Recognition of a DUF6228 family protein by a nanobody

A protein surface made of strands and loops poses a mixed chemical problem. Exposed backbone needs hydrogen-bond partners, nonpolar side chains need cover, and charged groups must be accommodated as water is displaced. The site considered here, on a DUF6228 family protein from Variovorax paradoxus, combined all these demands. Binding was never measured, and every structure and effect described came from computational prediction.

Target sequence: MGEFVVTSEREAKLRFHSRRYQRQGSLVSYDVTLEGHRFSATARVGNSELGTSPVVLFNQMVAEPSGWEGEKSWAALDGEMSMAATTDSLGHVNLEVNLDPRDGPPEWYVRLTMVLEVGSLEQLAAKAGAFFGQQEVRP

Starting nanobody: QVQLQESGGGLVQPGGSLRLSCAASGDTSGIYRMGWYRQSPGKQRELVATIISSELEVHVYSVKGRFTISRENAKNAWYLQMNSLKPEDTGVYYCHAEDEDDNESWGQGTQVTVSS

This is the structural model for those sequences.
Amino acid sequence: MGEFVVTSEREAKLRFHSRRYQRQGSLVSYDVTLEGHRFSATARVGNSELGTSPVVLFNQMVAEPSGWEGEKSWAALDGEMSMAATTDSLGHVNLEVNLDPRDGPPEWYVRLTMVLEVGSLEQLAAKAGAFFGQQEVRP
Amino acid sequence: QVQLQESGGGLVQPGGSLRLSCAASGDTSGIYRMGWYRQSPGKQRELVATIISSELEVHVYSVKGRFTISRENAKNAWYLQMNSLKPEDTGVYYCHAEDEDDNESWGQGTQVTVSS
């Protein structure tokens, strides 16, 4: 149904899906699945009004198309998911995604490392904005 | 056939570090999963960390922040850097590989002992 997918040039995918809403239509949580060859891991990620959504990271990257020093990052309020982005001199963005599920006993931790082209960032940010909606931006 | 050889185990004090190495030889072209398992006394063998298709790393939660898995493609080798070692990390560590046809290969194991 409604989903937002970020695809590595290799096989792996980062998928945001299964939005959940409570009273008055506020987004409460969503699922994130990291997919690889014959592997998938899914965690529920909270969407707290005190936190931000992944849209913030994508918008930050689009704002600096020539690259940046160090890393730009985002994390869910309770730490169940995080992302960090660095650039190289060849127009690539290295995106590290970490899932650390909090919806049960802690059993596993998964890291996905993806390479994105800087030229794709505007489309990715637009798709992220559509998935998370405007209620996640409160500047 | 894939043959795996571990090295780097030993005796270390709590808080210390060890680096395990696994070298693969033979028909390595189909390997997509490579990693480390361990077996503590009286327990079943458990996953410690694995790399899947060079993009995904999966770790057992108890080693978060302490162990790092890495690979060196040119040598068909992967490594487990173990920092901040605790007595409960004591056990036999096995390297492991799986190919696209679900064939698994295991090393013979290397002992890690964390003790005063």
């Amino acid at each position: 149904m409604g989903e937002f997918v970020v695809t590595s040039e290799r096989e792996a995918k980062l998928r945001f899906h299964s939005r959940r809403y409570q009273r008055q239509g506020s987004l409460v949580s969503y699922d994130v699945t990291l997919e690889g060859h014959r592997f998938s891991a899914t965690a529920r990620v909270g969407n707290s009004e005190l936190g931000t959504s992944p849209v913030v990271l994508f918008n930050q990257m689009v704002a600096e198309p020539s690259g940046w020093e160090g890393e730009k990052s985002w994390a869910a309020l309770d730490g169940e998911m995080s992302m960090a982005a660095t650039t190289d001199s060849l127009g690539h963005v290295n995106l590290e995604v970490n899932l650390d599920p909090r919806d049960g006993p802690p059993e596993w931790y998964v890291r996905l490392t993806m390479v994105l082209e800087v030229g794709s960032l505007e489309q990715l940010a637009a798709k992220a904005g559509a998935f998370f909606g405007q209620q996640e931006v409160r500047p | 056939q894939v043959q795996l050889q571990e090295s780097g185990g030993g005796l270390v004090q709590p808080g210390g570090s060890l680096r395990l190495s696994c070298a693969a030889s033979g028909d390595t072209s189909g390997i997509y999963r490579m990693g480390w398992y361990r077996q503590s006394p009286g327990k079943q063998r458990e996953l410690v960390a694995t790399i899947i298709s060079s993009e995904l790393e999966v770790h057992v939660y108890s080693v978060k922040g302490r162990f790092t898995i890495s690979r060196e493609n040119a040598k068909n080798a992967w490594y487990l850097q173990m920092n901040s070692l605790k007595p409960e990390d004591t056990g036999v560590y096995y390297c492991h590989a799986e190919d696209e046809d679900d064939n698994e290969s295991w090393g013979q194991g290397t002992q890690v002992t964390v003790s005063s």

Residues were numbered sequentially along each chain, not by an antibody scheme. In the starting model, the binder's Glu55, Glu57 and His59 in CDR2 and Tyr61 in the framework paired backbone to backbone with the target's Thr113, Arg111, Tyr109 and Glu107, respectively. Binder residues Ile52, Leu56 and Val58 gathered around target Phe39, while CDR1 and CDR3 met the target loop bearing His37 and Arg38. Each mutant was compared with the parent sequence, meaning the best design up to that point.

The change S54D in CDR2 gave a predicted gain and entered the parent sequence. Serine and aspartate both only grazed target Arg10, so direct contacts did not explain the result. Longer-range attraction between the new carboxylate and the arginine may have contributed.

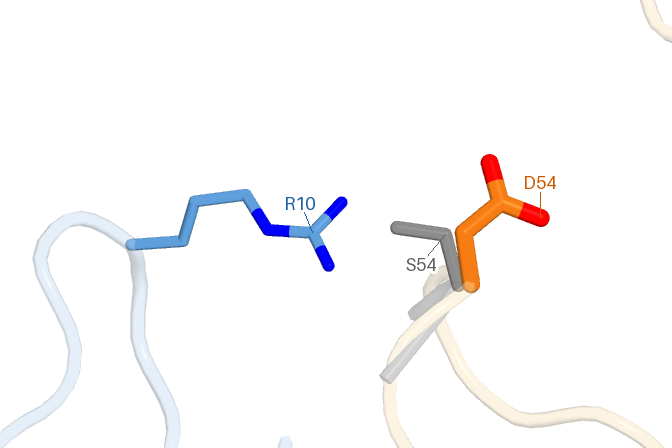
S54D beside target Arg10, with the old side chain in gray, the new one in orange and target residues in blue. In every panel, a dashed line is a polar contact in that particular model; the text follows the consensus of the predictions, so the two can differ.

The CDR2 double mutant I52Y and L56V was disfavored by the calculation. Tyr52 still lay against target Phe39, but the shorter Val56 gave up target Gly36 and Leu112 while reaching Leu34. Nearby, binder Asp54 gained a hydrogen bond to the backbone of target His37, and binder Glu55 lost its bonds to the backbone of target Glu11 and Ala12. Either change could have shifted the loop.

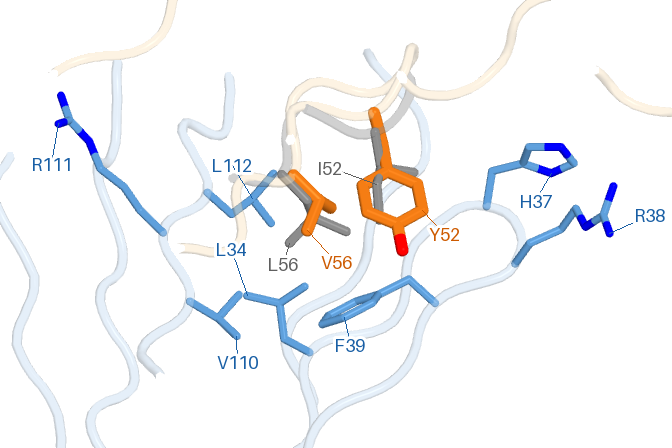
I52Y and L56V among target Leu34, His37, Phe39 and Leu112.

H59S left predicted binding about the same and was not kept. Serine lost the histidine's side-chain hydrogen bond to target Tyr109 but preserved the packing and backbone pairing, which suggested that the lost bond was worth little.

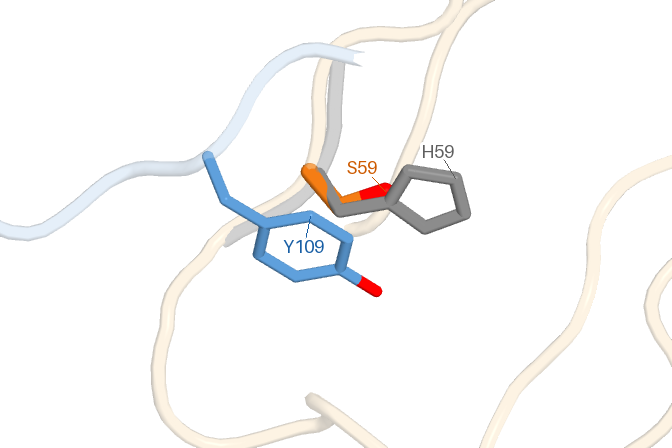
H59S next to target Tyr109.

E55D was predicted to impair binding. The glutamate had formed a salt bridge with target Arg10 and hydrogen bonds to the backbone of target Glu11 and Ala12. Aspartate kept the pairing with target Thr113 but lost those side-chain interactions, probably because it was a methylene group too short.

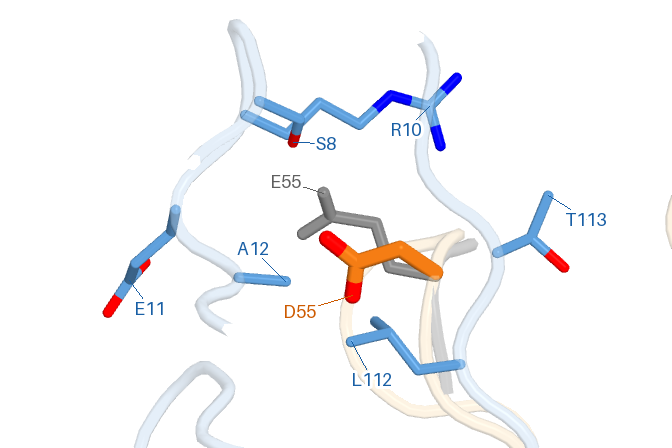
E55D with target Arg10, Glu11, Ala12 and Thr113.

The D54L mutant was inferior by the score. Leucine, like aspartate, made only marginal contact with target Arg10, and the neighboring binder Glu55 lost its hydrogen bond to the backbone of target Glu11. Together with S54D, this suggested a preference for negative charge near the arginine.

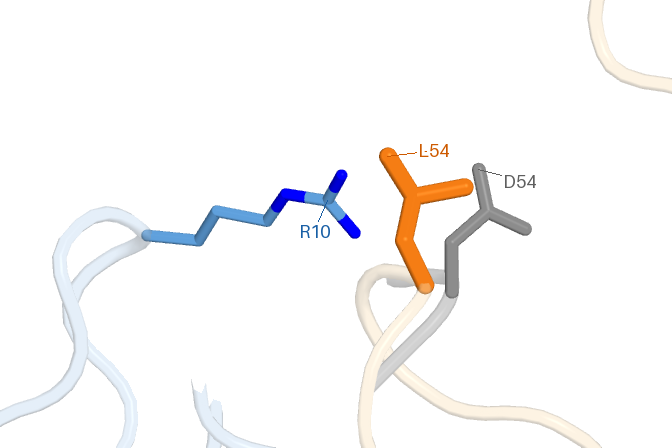
D54L near target Arg10.

H59W was predicted to improve binding and was carried forward. Tryptophan retained the backbone pairing and packing with target Tyr109 and, like serine, lacked the histidine's additional hydrogen bond. No new partner accounted for the gain, although the broad indole ring may have covered the tyrosine more effectively.

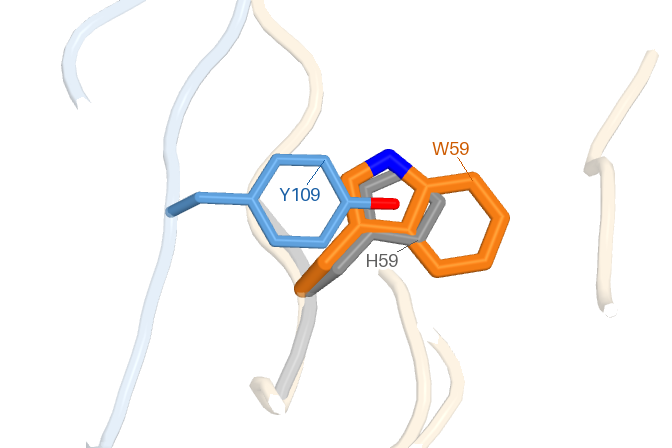
H59W next to target Tyr109.

Combining Y32W in CDR1 with E55I produced a predicted loss. Trp32 stayed against target Arg38 but left His37. Ile55 found nonpolar contacts with target Phe39 and Leu112, yet could not reproduce the glutamate's polar bonds to target Ser8, Arg10, Glu11 and Ala12. Their loss was a plausible cause, though the two changes were not separated.

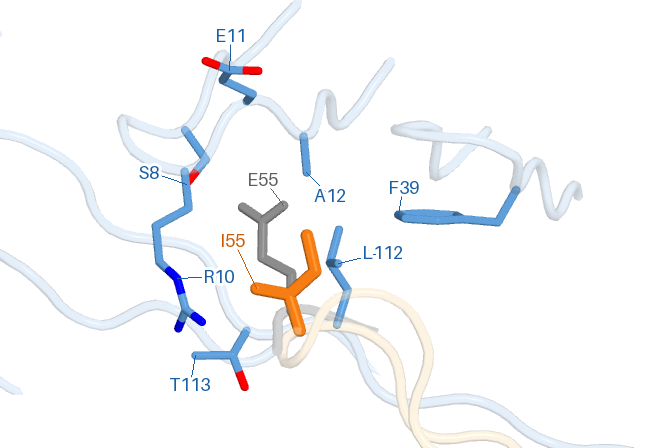
E55I among target Ser8, Arg10, Glu11, Ala12, Phe39 and Leu112.

E55D, now made in the parent sequence containing Trp59, was again disfavored by the calculation. This time aspartate preserved the salt bridge to target Arg10, but the hydrogen bonds to target Ser8 and the backbone of Glu11 and Ala12 disappeared. Charge apparently could not make up for insufficient reach into this loop.

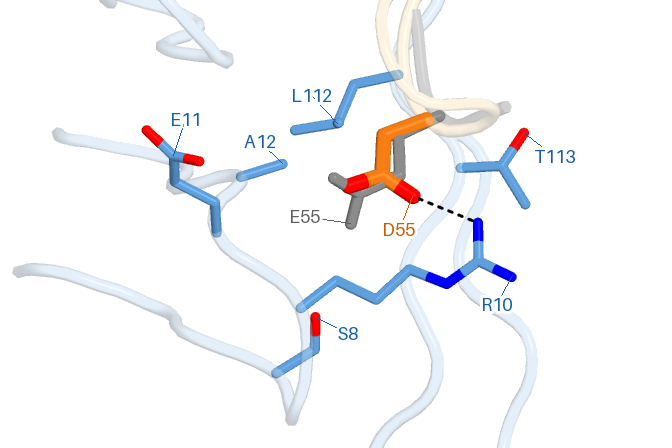
E55D with target Ser8, Arg10, Glu11 and Ala12.

In CDR3, E100H was essentially neutral by the score and was not adopted. The glutamate had bonded to target His37 and Arg38, including a salt bridge to the latter, whereas histidine merely rested against His37. Those polar interactions seemed to bring little net benefit, perhaps because of the cost of removing water from the carboxylate.

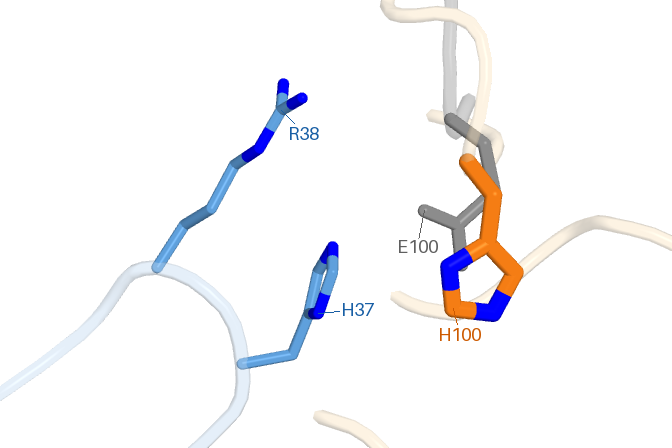
E100H beside target His37 and Arg38.

The pair Y32W and V58L was predicted to impair binding. Here Trp32 touched both target His37 and Arg38, as tyrosine had. Leu58 remained on target Val110 but exchanged Phe39 for Trp108. The compact valine may have fitted better beside the phenylalanine, but a penalty from Trp32 was also possible.

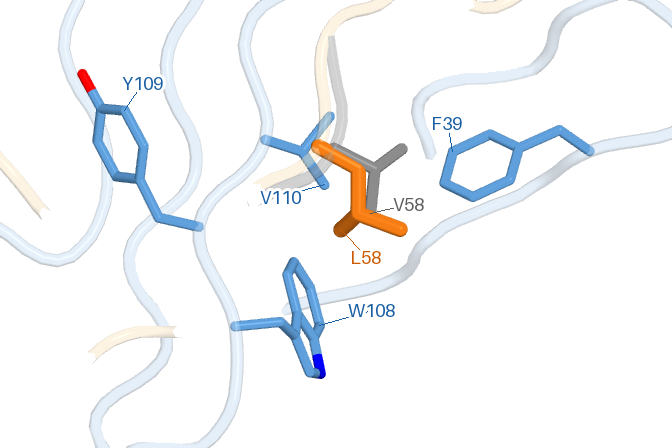
V58L among target Phe39, Trp108, Tyr109 and Val110.

E57D together with the CDR3 change D102I caused a large predicted loss. Asp57 kept its backbone pairing with target Arg111 but lost the glutamate's salt bridge and packing there. Ile102 touched target Arg38 without replacing the aspartate's salt bridge, and binder Glu100 lost its own bridge to that residue. Leaving both arginines without these acidic partners may have been costly, but the share of each change was unresolved.

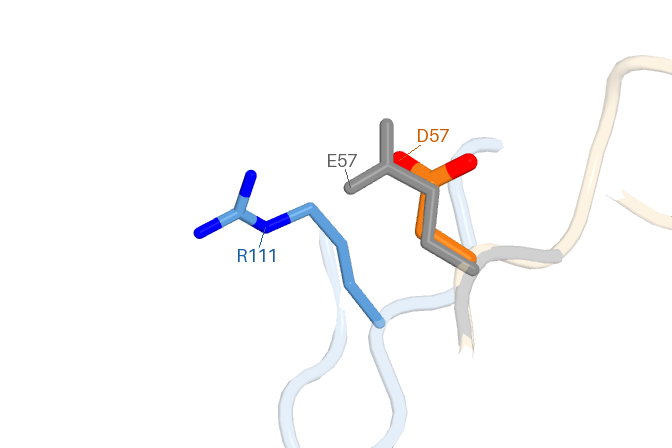
E57D opposite target Arg111.

The mutant carrying I52L and W59Y proved inferior by the score. Leu52 still met target Phe39, and Tyr59 kept the contacts with target Tyr109, so the altered positions offered no clear explanation. A small displacement of CDR2 was possible, since binder Asp54 lost a backbone hydrogen bond to target Arg10 and binder Glu55 lost its hold on target Ala12.

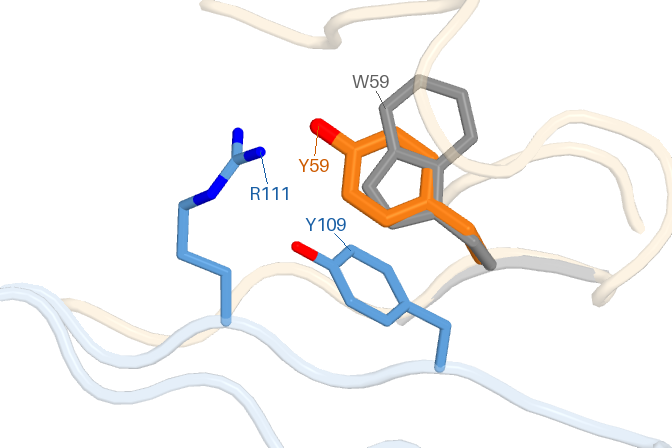
W59Y with target Tyr109 and Arg111.

Y32R with E100M was favored by the calculation, and both changes passed into the parent sequence. Where tyrosine had leaned on target His37 and Arg38, Arg32 formed a hydrogen bond with His37 and a salt bridge with target Glu11. Met100 gave up the glutamate's interactions and made no persistent contact. Elsewhere, binder Arg33 bonded to the backbone of target His37, binder Asp54 formed a salt bridge with target Arg10, and binder Leu56 moved from target Gly36 and Phe39 to Ala12. The new polar pairings plausibly helped, although neither change was tested alone.

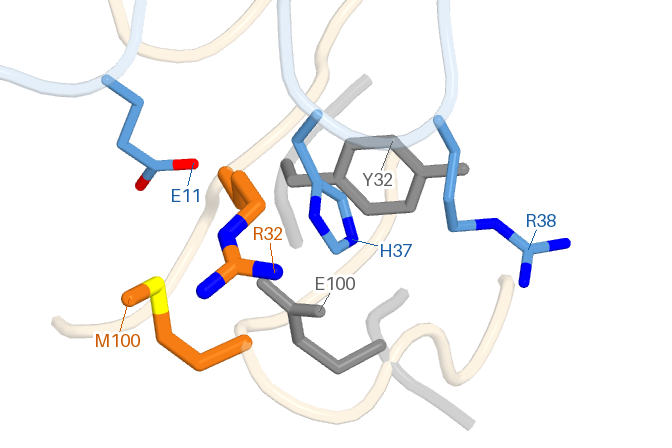
Y32R and E100M with target Glu11, His37 and Arg38.

E57W made no appreciable difference to predicted binding, and the parent sequence stood. Tryptophan lost the salt bridge to target Arg111 but still lay along that residue and paired with its backbone. New packing of binder Trp59 on the same arginine, and of binder Leu56 on target Phe39, may have compensated.

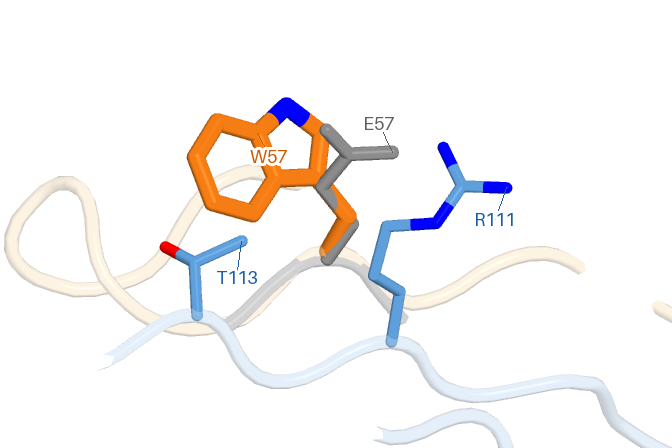
E57W with target Arg111 and Thr113.

The E57Q mutant was about level by the score and was set aside. Glutamine kept only the backbone pairing with target Arg111, while binder Trp59 again moved against the arginine. The salt bridge thus appeared dispensable, and its removal alone was unlikely to explain the large predicted loss from E57D with D102I.

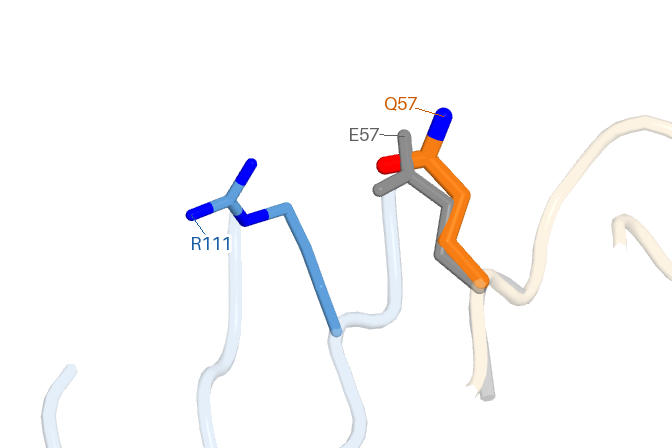
E57Q opposite target Arg111.

E55Q brought neither a clear predicted gain nor a loss and was not retained. Glutamine lost the hydrogen bond to target Ser8, and binder Asp54 lost its salt bridge to target Arg10. Unlike aspartate or isoleucine, however, glutamine still bonded to the backbone of target Glu11 and Ala12, and it added a bond to that of Thr113. Length and a polar tip therefore seemed more important than charge.

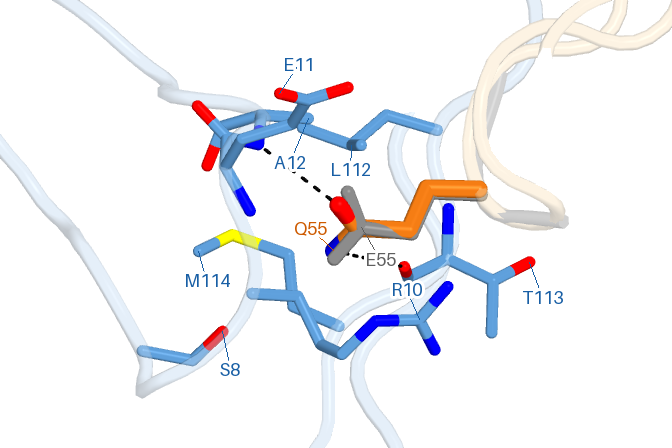
E55Q with target Ser8, Arg10, Glu11, Ala12 and Thr113.

The best design overall carried Y32R, S54D, H59W and E100M. It was far superior to the starting nanobody by the score, and its interface was predicted with confidence.

Final sequence: QVQLQESGGGLVQPGGSLRLSCAASGDTSGIRRMGWYRQSPGKQRELVATIISDELEVWVYSVKGRFTISRENAKNAWYLQMNSLKPEDTGVYYCHAEDMDDNESWGQGTQVTVSS

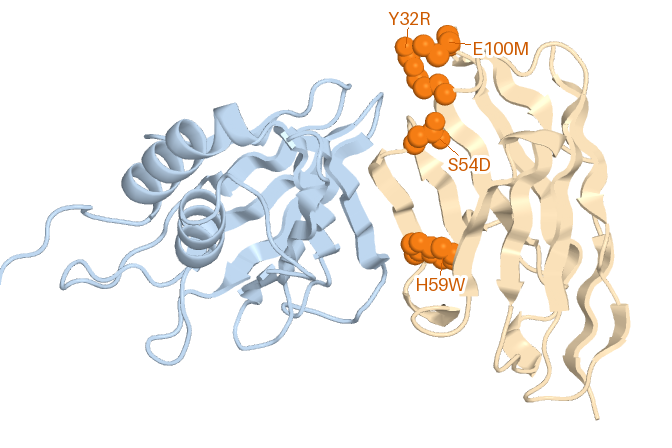
The whole final complex, with the target in pale blue, the binder in pale orange and the side chains that differ from the start as orange spheres.

The predictions favored a binder that paired its backbone at positions 55, 57, 59 and 61 with the target segment from Glu107 to Thr113. Along this stretch, position 55 called for a polar side chain as long as glutamate or glutamine, and position 59 did best with tryptophan against target Tyr109. Position 57 accepted glutamate, glutamine or tryptophan. The binder's aliphatic Ile52, Leu56 and Val58 covered the target's nonpolar patch of Leu34, Phe39, Val110 and Leu112.

Around that core, the favored design matched charges, with binder Asp54 facing target Arg10, binder Asp102 facing target Arg38, and binder Arg32, introduced together with Met100, facing target Glu11. Binder position 100 needed no acid. The predictions argued against shortening residue 55 or placing leucine at 54. On the less certain evidence of paired changes, they also argued against reshaping the aliphatic residues, placing tryptophan at 32 or isoleucine at 55, and above all shortening residue 57 while removing the acid at 102.